# Reading a binder interface against a DUF4258 domain protein, one substitution at a time

The target is a DUF4258 domain-containing protein from Methylocystis. The site poses a mixed chemical problem. One stretch is strongly basic, with R97, R98 and K100 close together. Beside it lie greasy and aromatic surfaces, among them Y58, L62, L68, I70 and C82, broken up by the polar N60 and the acidic D63. A binder has to answer charge with charge and grease with grease, within a small area.

Target sequence: MSAAPEPQFATETVWIREYAATYLPRETGFTYTPEMLRRENVSVVDLRNVFRLGTVTYANKLDGPGALWIIEGSDGDGGSICAQLWVISETLEVTVRRVKRVKTLEEPGNAA

The binder is a 71-residue miniprotein that uses mainly its helix 2 and helix 4. At the start, D25, D29 and D32 on helix 2 face the basic stretch, and W28 lies between them against C82, A83 and the neighbouring strand. On helix 4, F63 rests on Y58, N60 and L68.

Starting binder: MTVEEFFEKRFEEAAKEKSYLAIADVMWDYSDEVQDFSKEEKERGKELLEEKLSNYSPEKREFFIRHALLQ

Here is the predicted structure of the unmutated complex.
């Protein structure tokens, strides 16, 4: 397999994008803590955009139900938002467990 | 908290739970704490990450490191 530039977790990326396009317009939302979003200065709209347009950069199954995904997407202002999601795909359950803003613009420490 | 205290307290407590969720949470917290560490503490943190995660499978090590390096 070549070292393609595409994300490793394409299935998960497609899944969360379809979830955002199909499920979220129906009002049944994902689970999150409002204080967590406020602390990180992230809105629900920001998260919907991350789900709709972002990329799952890592995913791993849990010992129990579901999996943890790390998703990253644009914040619309030149930065990025990273979130840890607990996803139980069989029941369409998405919980935002952690969120933070990250600087994906040219951090020369690793890949200058 | 010092990088040594972080691993001796937070990481070891999470590791006792034998829960990948607990470890992932601690690694996420590390990604925030490391921003305030000195250069020496950051270098020590890399050594501790390699040491403390060495007993996990390569897949789990990558998962936890991905959390620890979110910046």
């Amino acid at each position: 397999m070549s070292a393609a530039p595409e994300p490793q977790f394409a299935t998960e990326t497609v899944w969360i994008r379809e979830y955002a396009a199909t499920y979220l317009p129906r009002e049944t939302g994902f689970t999150y803590t409002p204080e967590m979003l406020r602390r990180e200065n992230v809105s629900v709209v920001d998260l919907r955009n991350v789900f709709r347009l972002g990329t799952v950069t890592y995913a791993n199954k849990l010992d129990g139900p579901g999996a943890l995904w790390i998703i990253e997407g644009s914040d619309g202002d030149g930065g990025s938002i990273c979130a840890q999601l607990w996803v139980i795909s069989e029941t369409l359950e998405v919980t935002v467990r952690r969120v933070k803003r990250v600087k994906t613009l040219e951090e020369p420490g690793n890949a200058a | 908290m010092t990088v040594e205290e972080f691993f001796e307290k937070r990481f070891e407590e999470a590791a006792k739970e034998k829960s990948y969720l607990a470890i992932a949470d601690v690694m996420w917290d590390y990604s925030d704490e490391v921003q305030d560490f000195s250069k020496e503490e950051k270098e020590r943190g890399k050594e501790l990450l390699e040491e403390k995660l060495s007993n996990y499978s390569p897949e789990k090590r990558e998962f936890f490191i991905r959390h620890a390096l979110l910046q």

All structures here are modelled, and every verdict on binding is a prediction read from a modelled interface, not a measurement. Each round is compared with the baseline, the best design so far. Substitutions carry forward only when the round is predicted to bind better. Try to answer each question before reading on.

## R10K, L48I and E62D

Q: Say whether R10K, L48I and E62D together raise binding.

A: They don't; predicted binding is lower. Binder residues 10 and 48 have no steady contact with the target before or after. On helix 4, E62 packs against target Y58, while D62 hydrogen-bonds to it instead. Nearby, K60 loses its hydrogen bond to N60, and Y20 gains one to the same residue. The shorter acid may give up useful packing, but the round cannot single out one substitution.

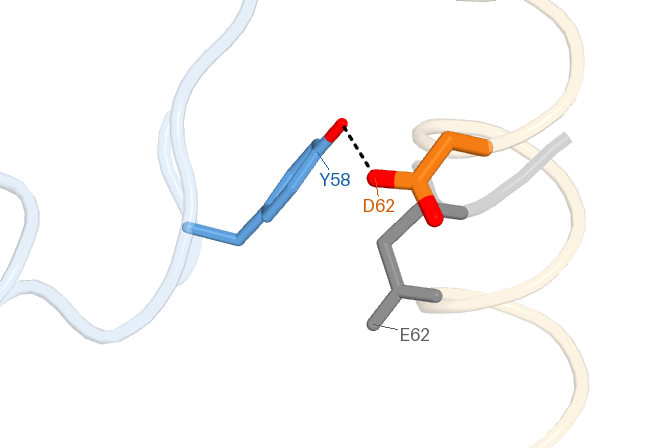
Close-up of E62D with target residue Y58; the old side chain is gray, the new one orange and the target blue. Dashes in these pictures mark polar contacts in a single prediction; some don't hold up in repeat predictions, and the text doesn't count them.

## S31W

Q: Could S31W cost the binder some of its grip on the target?

A: Yes, the predicted grip loosens greatly. S31 sits on helix 2 among the acids and hydrogen-bonds to target K100. The model finds no reliable placement for W31, so its new contacts can't be read. A likely reason is size: a large aromatic ring replaces a small polar side chain where the helix lies close to the target.

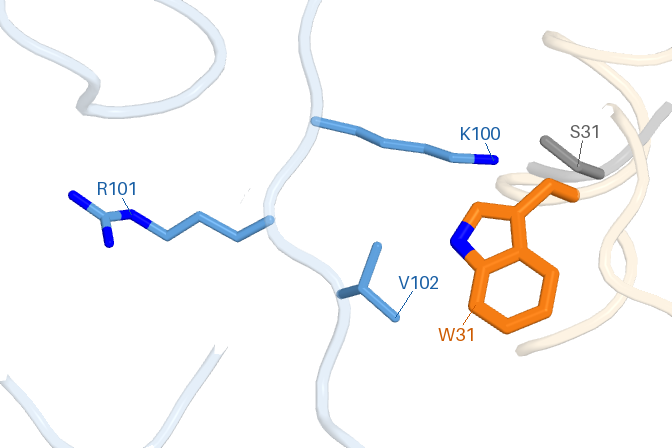
Close-up of S31W with target residues K100, R101 and V102.

## E62V

Q: Does E62V weaken binding?

A: No, predicted binding looks unaffected. E62 packs on target Y58 from helix 4, and V62 makes no steady contact at all. Losing that packing with no visible penalty suggests that E62 contributes little in this version of the binder. The baseline is still the starting design.

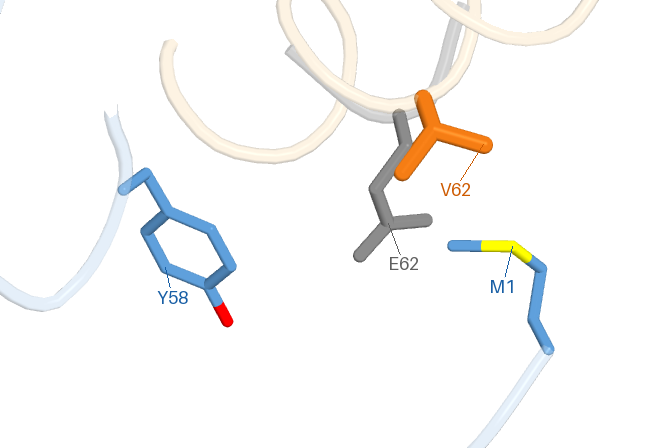
Close-up of E62V with target residues M1 and Y58.

## A24W, K60E and Q71W

Q: Do A24W, K60E and Q71W bring about stronger binding than that of the baseline?

A: No, binding is predicted to weaken greatly. A24, on helix 2, just touches target Q84, and Q71, at the chain's end, lightly meets V102 and K103. K60 hydrogen-bonds to N60 and to the backbone of target K61. None of the three new side chains has a trustworthy placement. Two bulky tryptophans may be hard to fit here, but the blame can't be divided among the three.

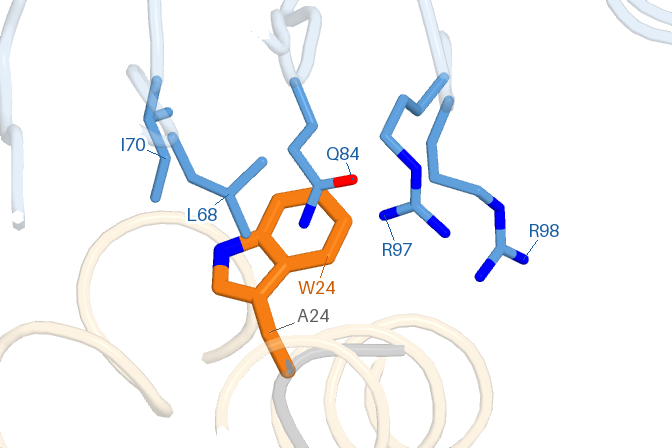
Close-up of A24W, laid onto the earlier design's pose, with target residues L68, I70, Q84, R97 and R98.

## Y20D, S38T and R66Y

Q: Would the Y20D, S38T and R66Y variant bind the target less well than the baseline?

A: No, it is predicted to bind better, and all three substitutions enter the baseline. On helix 4, R66 packs on target Y58 and hydrogen-bonds to the backbone of T57. Y66 keeps the Y58 packing, hydrogen-bonds to T57 and adds packing on I70. On helix 2, D20 packs on L62 but brings a negative charge close to the target's own D63. Residue 38 touches nothing in either form. The aromatic ring at 66 probably suits this greasy patch, though the gain belongs to the set.

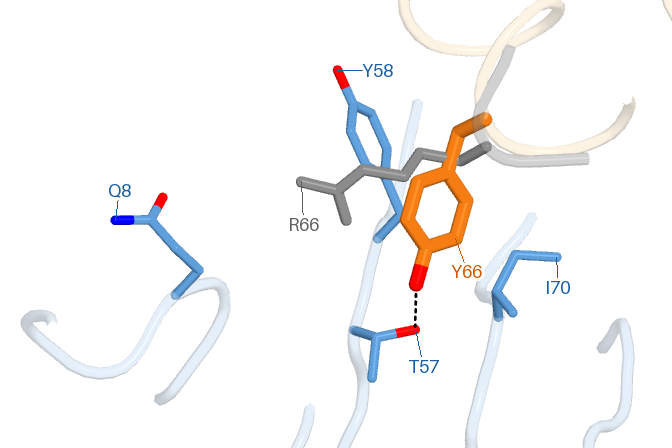
Close-up of R66Y with target residues Q8, T57, Y58 and I70.

## F63Y

Q: Does F63Y impair binding of this binder to the target?

A: Yes, binding is predicted to be badly impaired. F63 is in the middle of the helix 4 contact, packed on target Y58, A59, N60, L62 and L68. Y63 keeps all of that packing and even adds a hydrogen bond to the backbone of L68. The listed contacts therefore don't explain the drop. One possibility is that a polar hydroxyl is costly in such greasy surroundings.

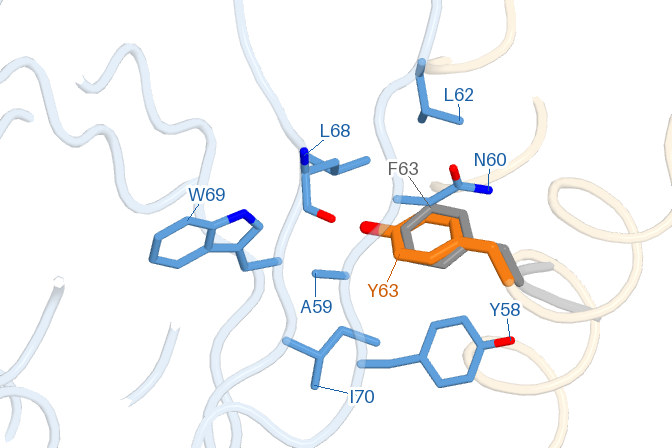
Close-up of F63Y with target residues Y58, A59, N60, L62, L68, W69 and I70.

## E59L

Q: Say whether E59L raises binding.

A: It doesn't; predicted binding is lower. E59, near the start of the helix 4 contact, only grazes target N60 in the current baseline, and L59 does the same. The contact hardly changes, but its character does: a greasy side chain now sits beside a polar one, which may be the poorer match.

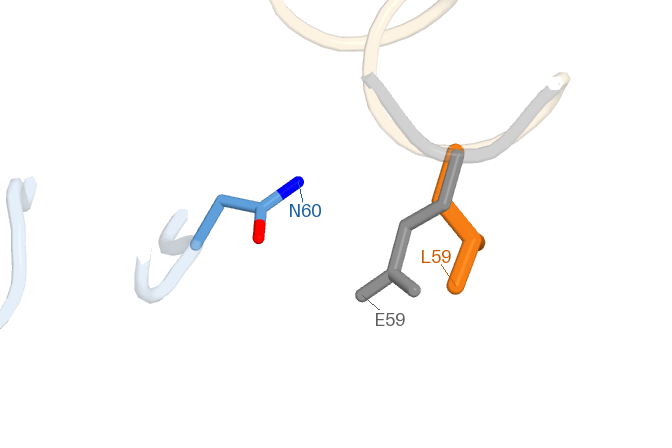
Close-up of E59L with target residue N60.

## D25Q

Q: Could D25Q cost the binder some of its grip on the target?

A: Yes, the grip is predicted to loosen greatly. D25 on helix 2 forms a salt bridge with target R97, and its backbone hydrogen-bonds to R98. Q25 hydrogen-bonds to R97 and Q84, but the salt bridge and the backbone bond are gone. The likely reason is charge: a neutral side chain can't balance a basic patch as an acid does.

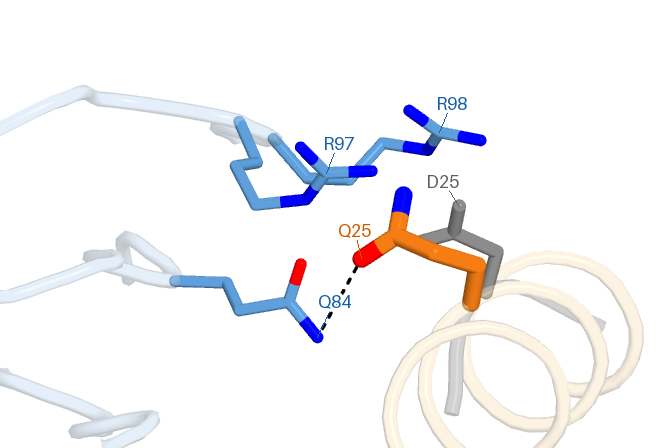
Close-up of D25Q with target residues Q84, R97 and R98.

## F63W

Q: Does F63W weaken binding?

A: Yes, it does, and by a large margin in the prediction. F63 packs on target Y58, A59, N60, L62 and L68, while W63 holds only Y58 and N60. Its neighbour E62 also loses a hydrogen bond to Y58. The larger ring system is probably too big to settle where phenylalanine does.

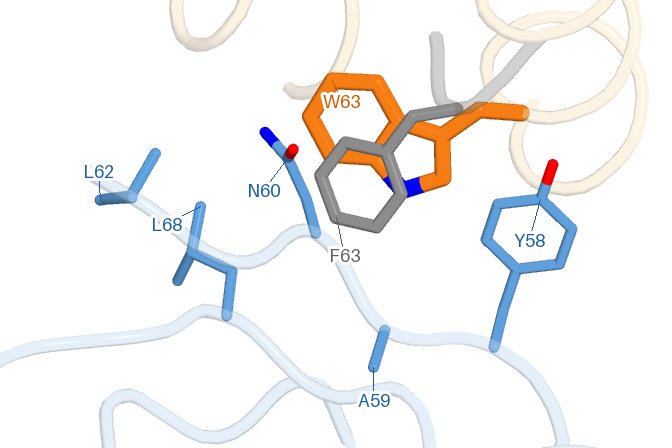
Close-up of F63W with target residues Y58, A59, N60, L62 and L68.

## H67Y

Q: Does H67Y bring about stronger binding than that of the baseline?

A: No, binding is predicted to weaken greatly. On helix 4, H67 packs on target I70 and hydrogen-bonds to Q84. Y67 packs on both but loses the hydrogen bond. The neighbours shift too: F63 no longer reaches A59 or L62, and D20 leaves L62, while W28 gains I70. The bulkier ring may be pushing the surrounding contacts out of place.

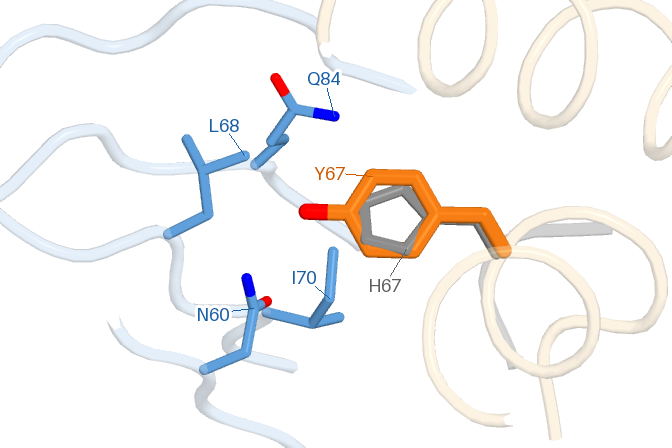
Close-up of H67Y with target residues N60, L68, I70 and Q84.

## E59D

Q: Would the E59D variant bind the target less well than the baseline?

A: No, it is predicted to bind better, and D59 joins the baseline. E59 only grazes target N60, whereas D59 hydrogen-bonds to it. Charge is unchanged and only the length differs, so the shorter acid probably suits the space beside this polar residue better.

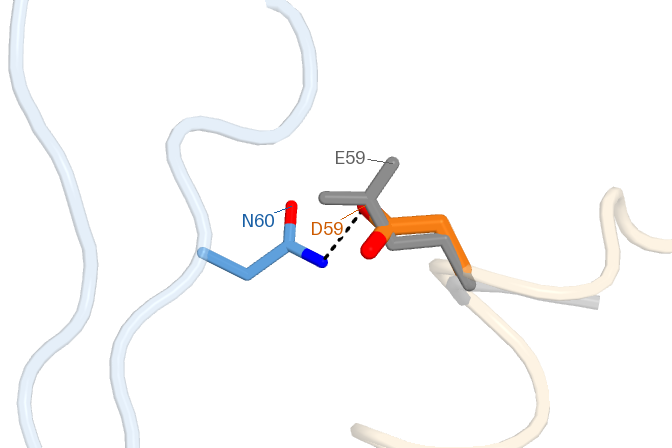
Close-up of E59D with target residue N60.

## A24H, D25S and E62W

Q: Do A24H, D25S and E62W impair binding of this binder to the target?

A: Yes, binding is predicted to be badly impaired. In the baseline, D25 forms salt bridges with target R97 and R98, E62 packs on and hydrogen-bonds to Y58, and A24 lightly meets L68 and Q84. None of the replacements has a dependable placement. Losing the negative charge at 25 is a plausible contributor, since serine can't form a salt bridge, but the shares of the other two stay unknown.

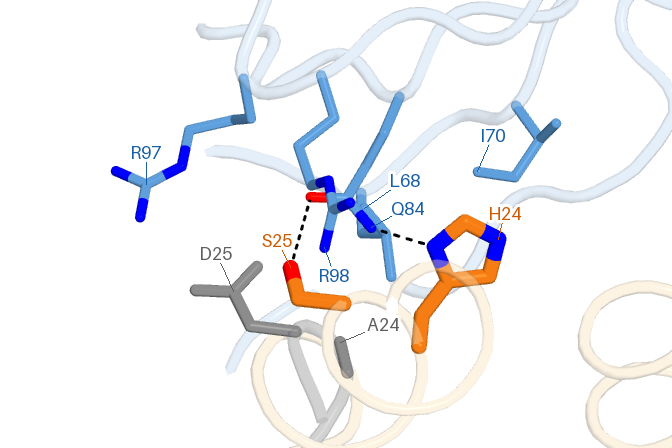
Close-up of D25S and A24H with target residues L68, I70, Q84, R97 and R98.

## D20N, E62D and Y66R

Q: Say whether D20N, E62D and Y66R together raise binding.

A: They don't; predicted binding is lower. N20 removes the like charge near target D63, hydrogen-bonds to that residue and still packs on L62. Meanwhile, D62 loses E62's contacts with Y58. R66 holds Y58 but gives up T57 and the packing on I70. Exchanging an aromatic ring for a charged chain on this greasy patch may outweigh the gains at 20, though the round doesn't separate them.

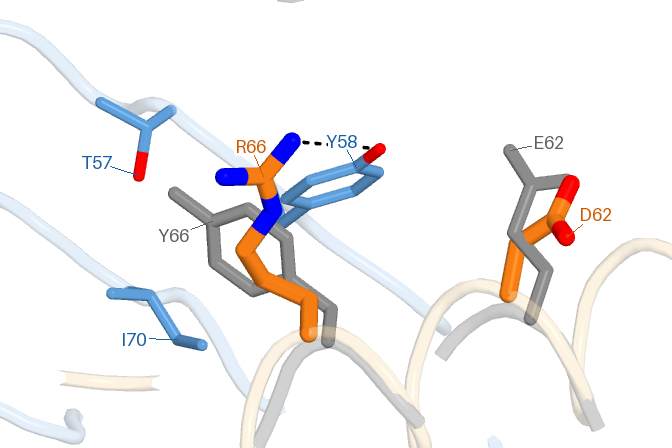
Close-up of Y66R and E62D with target residues T57, Y58 and I70.

## D25E, K60Y and Y66R

Q: Could D25E, K60Y and Y66R cost the binder some of its grip on the target?

A: Yes, the predicted grip loosens greatly. The baseline has D25 paired with target R97 and R98, K60 in a salt bridge with D63, and Y66 on T57, Y58 and I70. The model places none of the new side chains reliably. K60Y removes the positive charge that answers D63, which may contribute, but no single substitution can be held responsible.

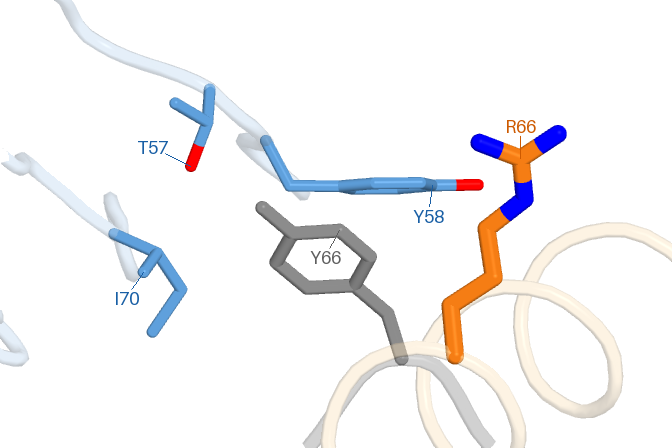
Close-up of Y66R, laid onto the earlier design's pose, with target residues T57, Y58 and I70.

## L70E

Q: Does L70E weaken binding?

A: Yes, it does, and the predicted loss is large. L70, just past helix 4, packs on target C82. E70 has no steady contact, and the neighbouring Q71 packs on C82 instead. A charged side chain is probably a poor substitute for a greasy one at this spot.

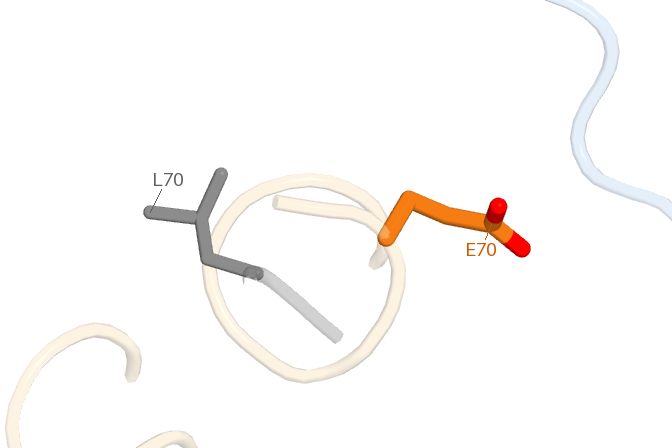
Close-up of L70E, with the old binder laid onto the new pose; no target residue is close enough to be drawn.

## Q35W

Q: Does Q35W bring about stronger binding than that of the baseline?

A: Yes, stronger binding is predicted, and W35 enters the baseline. Q35, towards the end of helix 2, has no steady contact with the target. W35 packs on K103 and L105, so a position that was idle now takes part. The large aromatic surface is the likely reason, as it can cover both the leucine and the long lysine chain.

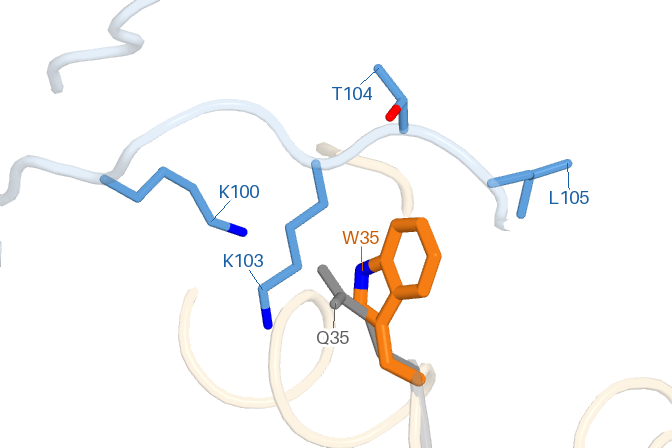
Close-up of Q35W with target residues K100, K103, T104 and L105.

## Y66F

Q: Would the Y66F variant bind the target less well than the baseline?

A: Yes, less well, by prediction. F66 keeps the packing on target T57, Y58 and I70 but loses the hydrogen bond to T57. K60 and F64 also lose their packing on L62. Since only the hydroxyl is removed, that group appears to matter here, probably through its bond to T57.

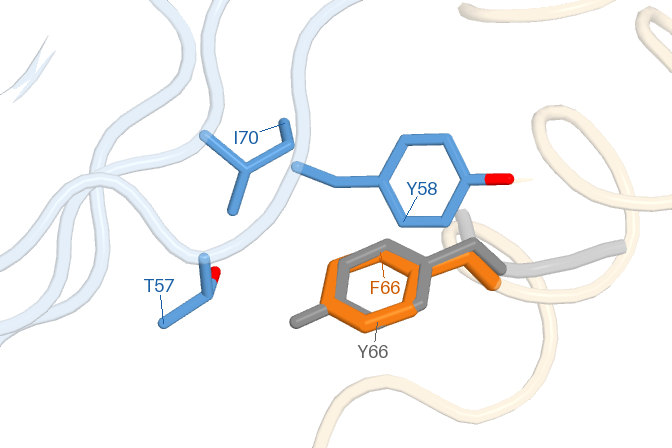
Close-up of Y66F with target residues T57, Y58 and I70.

## K60Y

Q: Does K60Y impair binding of this binder to the target?

A: Yes, binding is predicted to be badly impaired. K60 forms a salt bridge with target D63 and packs on L62. Y60 packs on N60 and L62 but has no charge to offer D63, which is the likeliest reason for the loss. The hydrogen bond from D59 to N60 disappears as well.

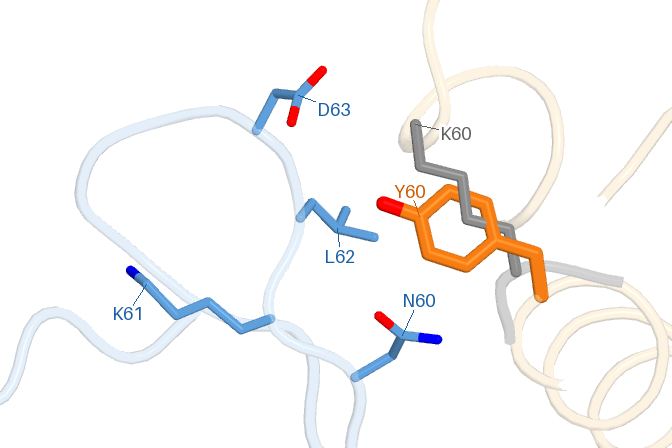
Close-up of K60Y with target residues N60, K61, L62 and D63.

## T2G, L21F and M27A

Q: Say whether T2G, L21F and M27A together raise binding.

A: They don't; predicted binding is far lower. Residues 2 and 27 have no steady contact with the target in either form. L21, on helix 2, packs on L68 and R97, and F21 adds L62 and W86. Around it, though, D59 loses its hydrogen bond to N60, and K60 and F63 lose L62. The larger ring may be crowding its neighbours, but the contacts alone don't settle the matter.

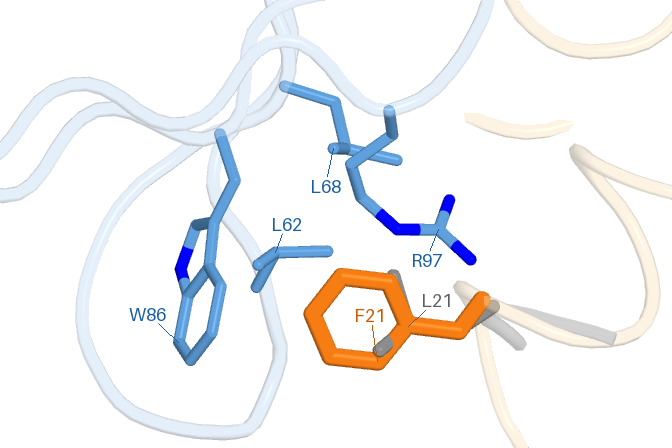
Close-up of L21F with target residues L62, L68, W86 and R97.

## The resulting design

The best design overall is the Q35W baseline, which carries Y20D, S38T, R66Y, E59D and Q35W. It is predicted to bind far better than the starting binder.

Final binder: MTVEEFFEKRFEEAAKEKSDLAIADVMWDYSDEVWDFTKEEKERGKELLEEKLSNYSPDKREFFIYHALLQ

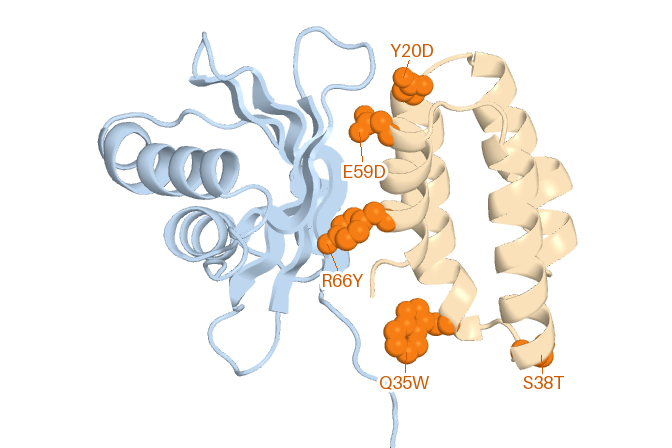
The whole final complex, with the target pale blue, the binder pale orange and the side chains that differ from the start shown as orange spheres.

## What this target wants from a binder

The predictions favor an acidic helix 2 against the basic stretch. D25 pairs with target R97 and R98, and replacing it with neutral glutamine is costly. D29 and D32 pair with R98 and K100 in the same way, and W28 packs between them, but none of these three is tested by substitution. S31 is best left small and polar, as tryptophan fares far worse. Further along, an aromatic residue at 35 gains ground by covering K103 and L105.

Helix 4 needs a closer fit. Position 63 favors phenylalanine exactly: both an added hydroxyl and a larger ring are predicted to be harmful. Position 66 favors tyrosine, whose ring packs on Y58 and I70 and whose hydroxyl appears to earn its place near T57. Position 59 favors a short acid beside N60, and position 60 a positive charge facing D63. H67 and L70 are also best kept, one for its mix of packing and hydrogen bonding, the other for its greasy contact with C82.

Some positions remain uncertain. E62 could be replaced by valine without a predicted change in the starting design, and its other substitutions came only in groups. D20 arrived with a winning set despite sitting near D63, so its own value is unknown. Changes at A24 and L21 appear only in groups that did far worse, which is a reason for caution rather than proof.

Above all, the predictions advise against removing charge where the target offers an opposite one, placing charge on greasy patches, and forcing bulk into positions already well packed. Large side chains look most promising where the binder is still idle and the target has surface to cover.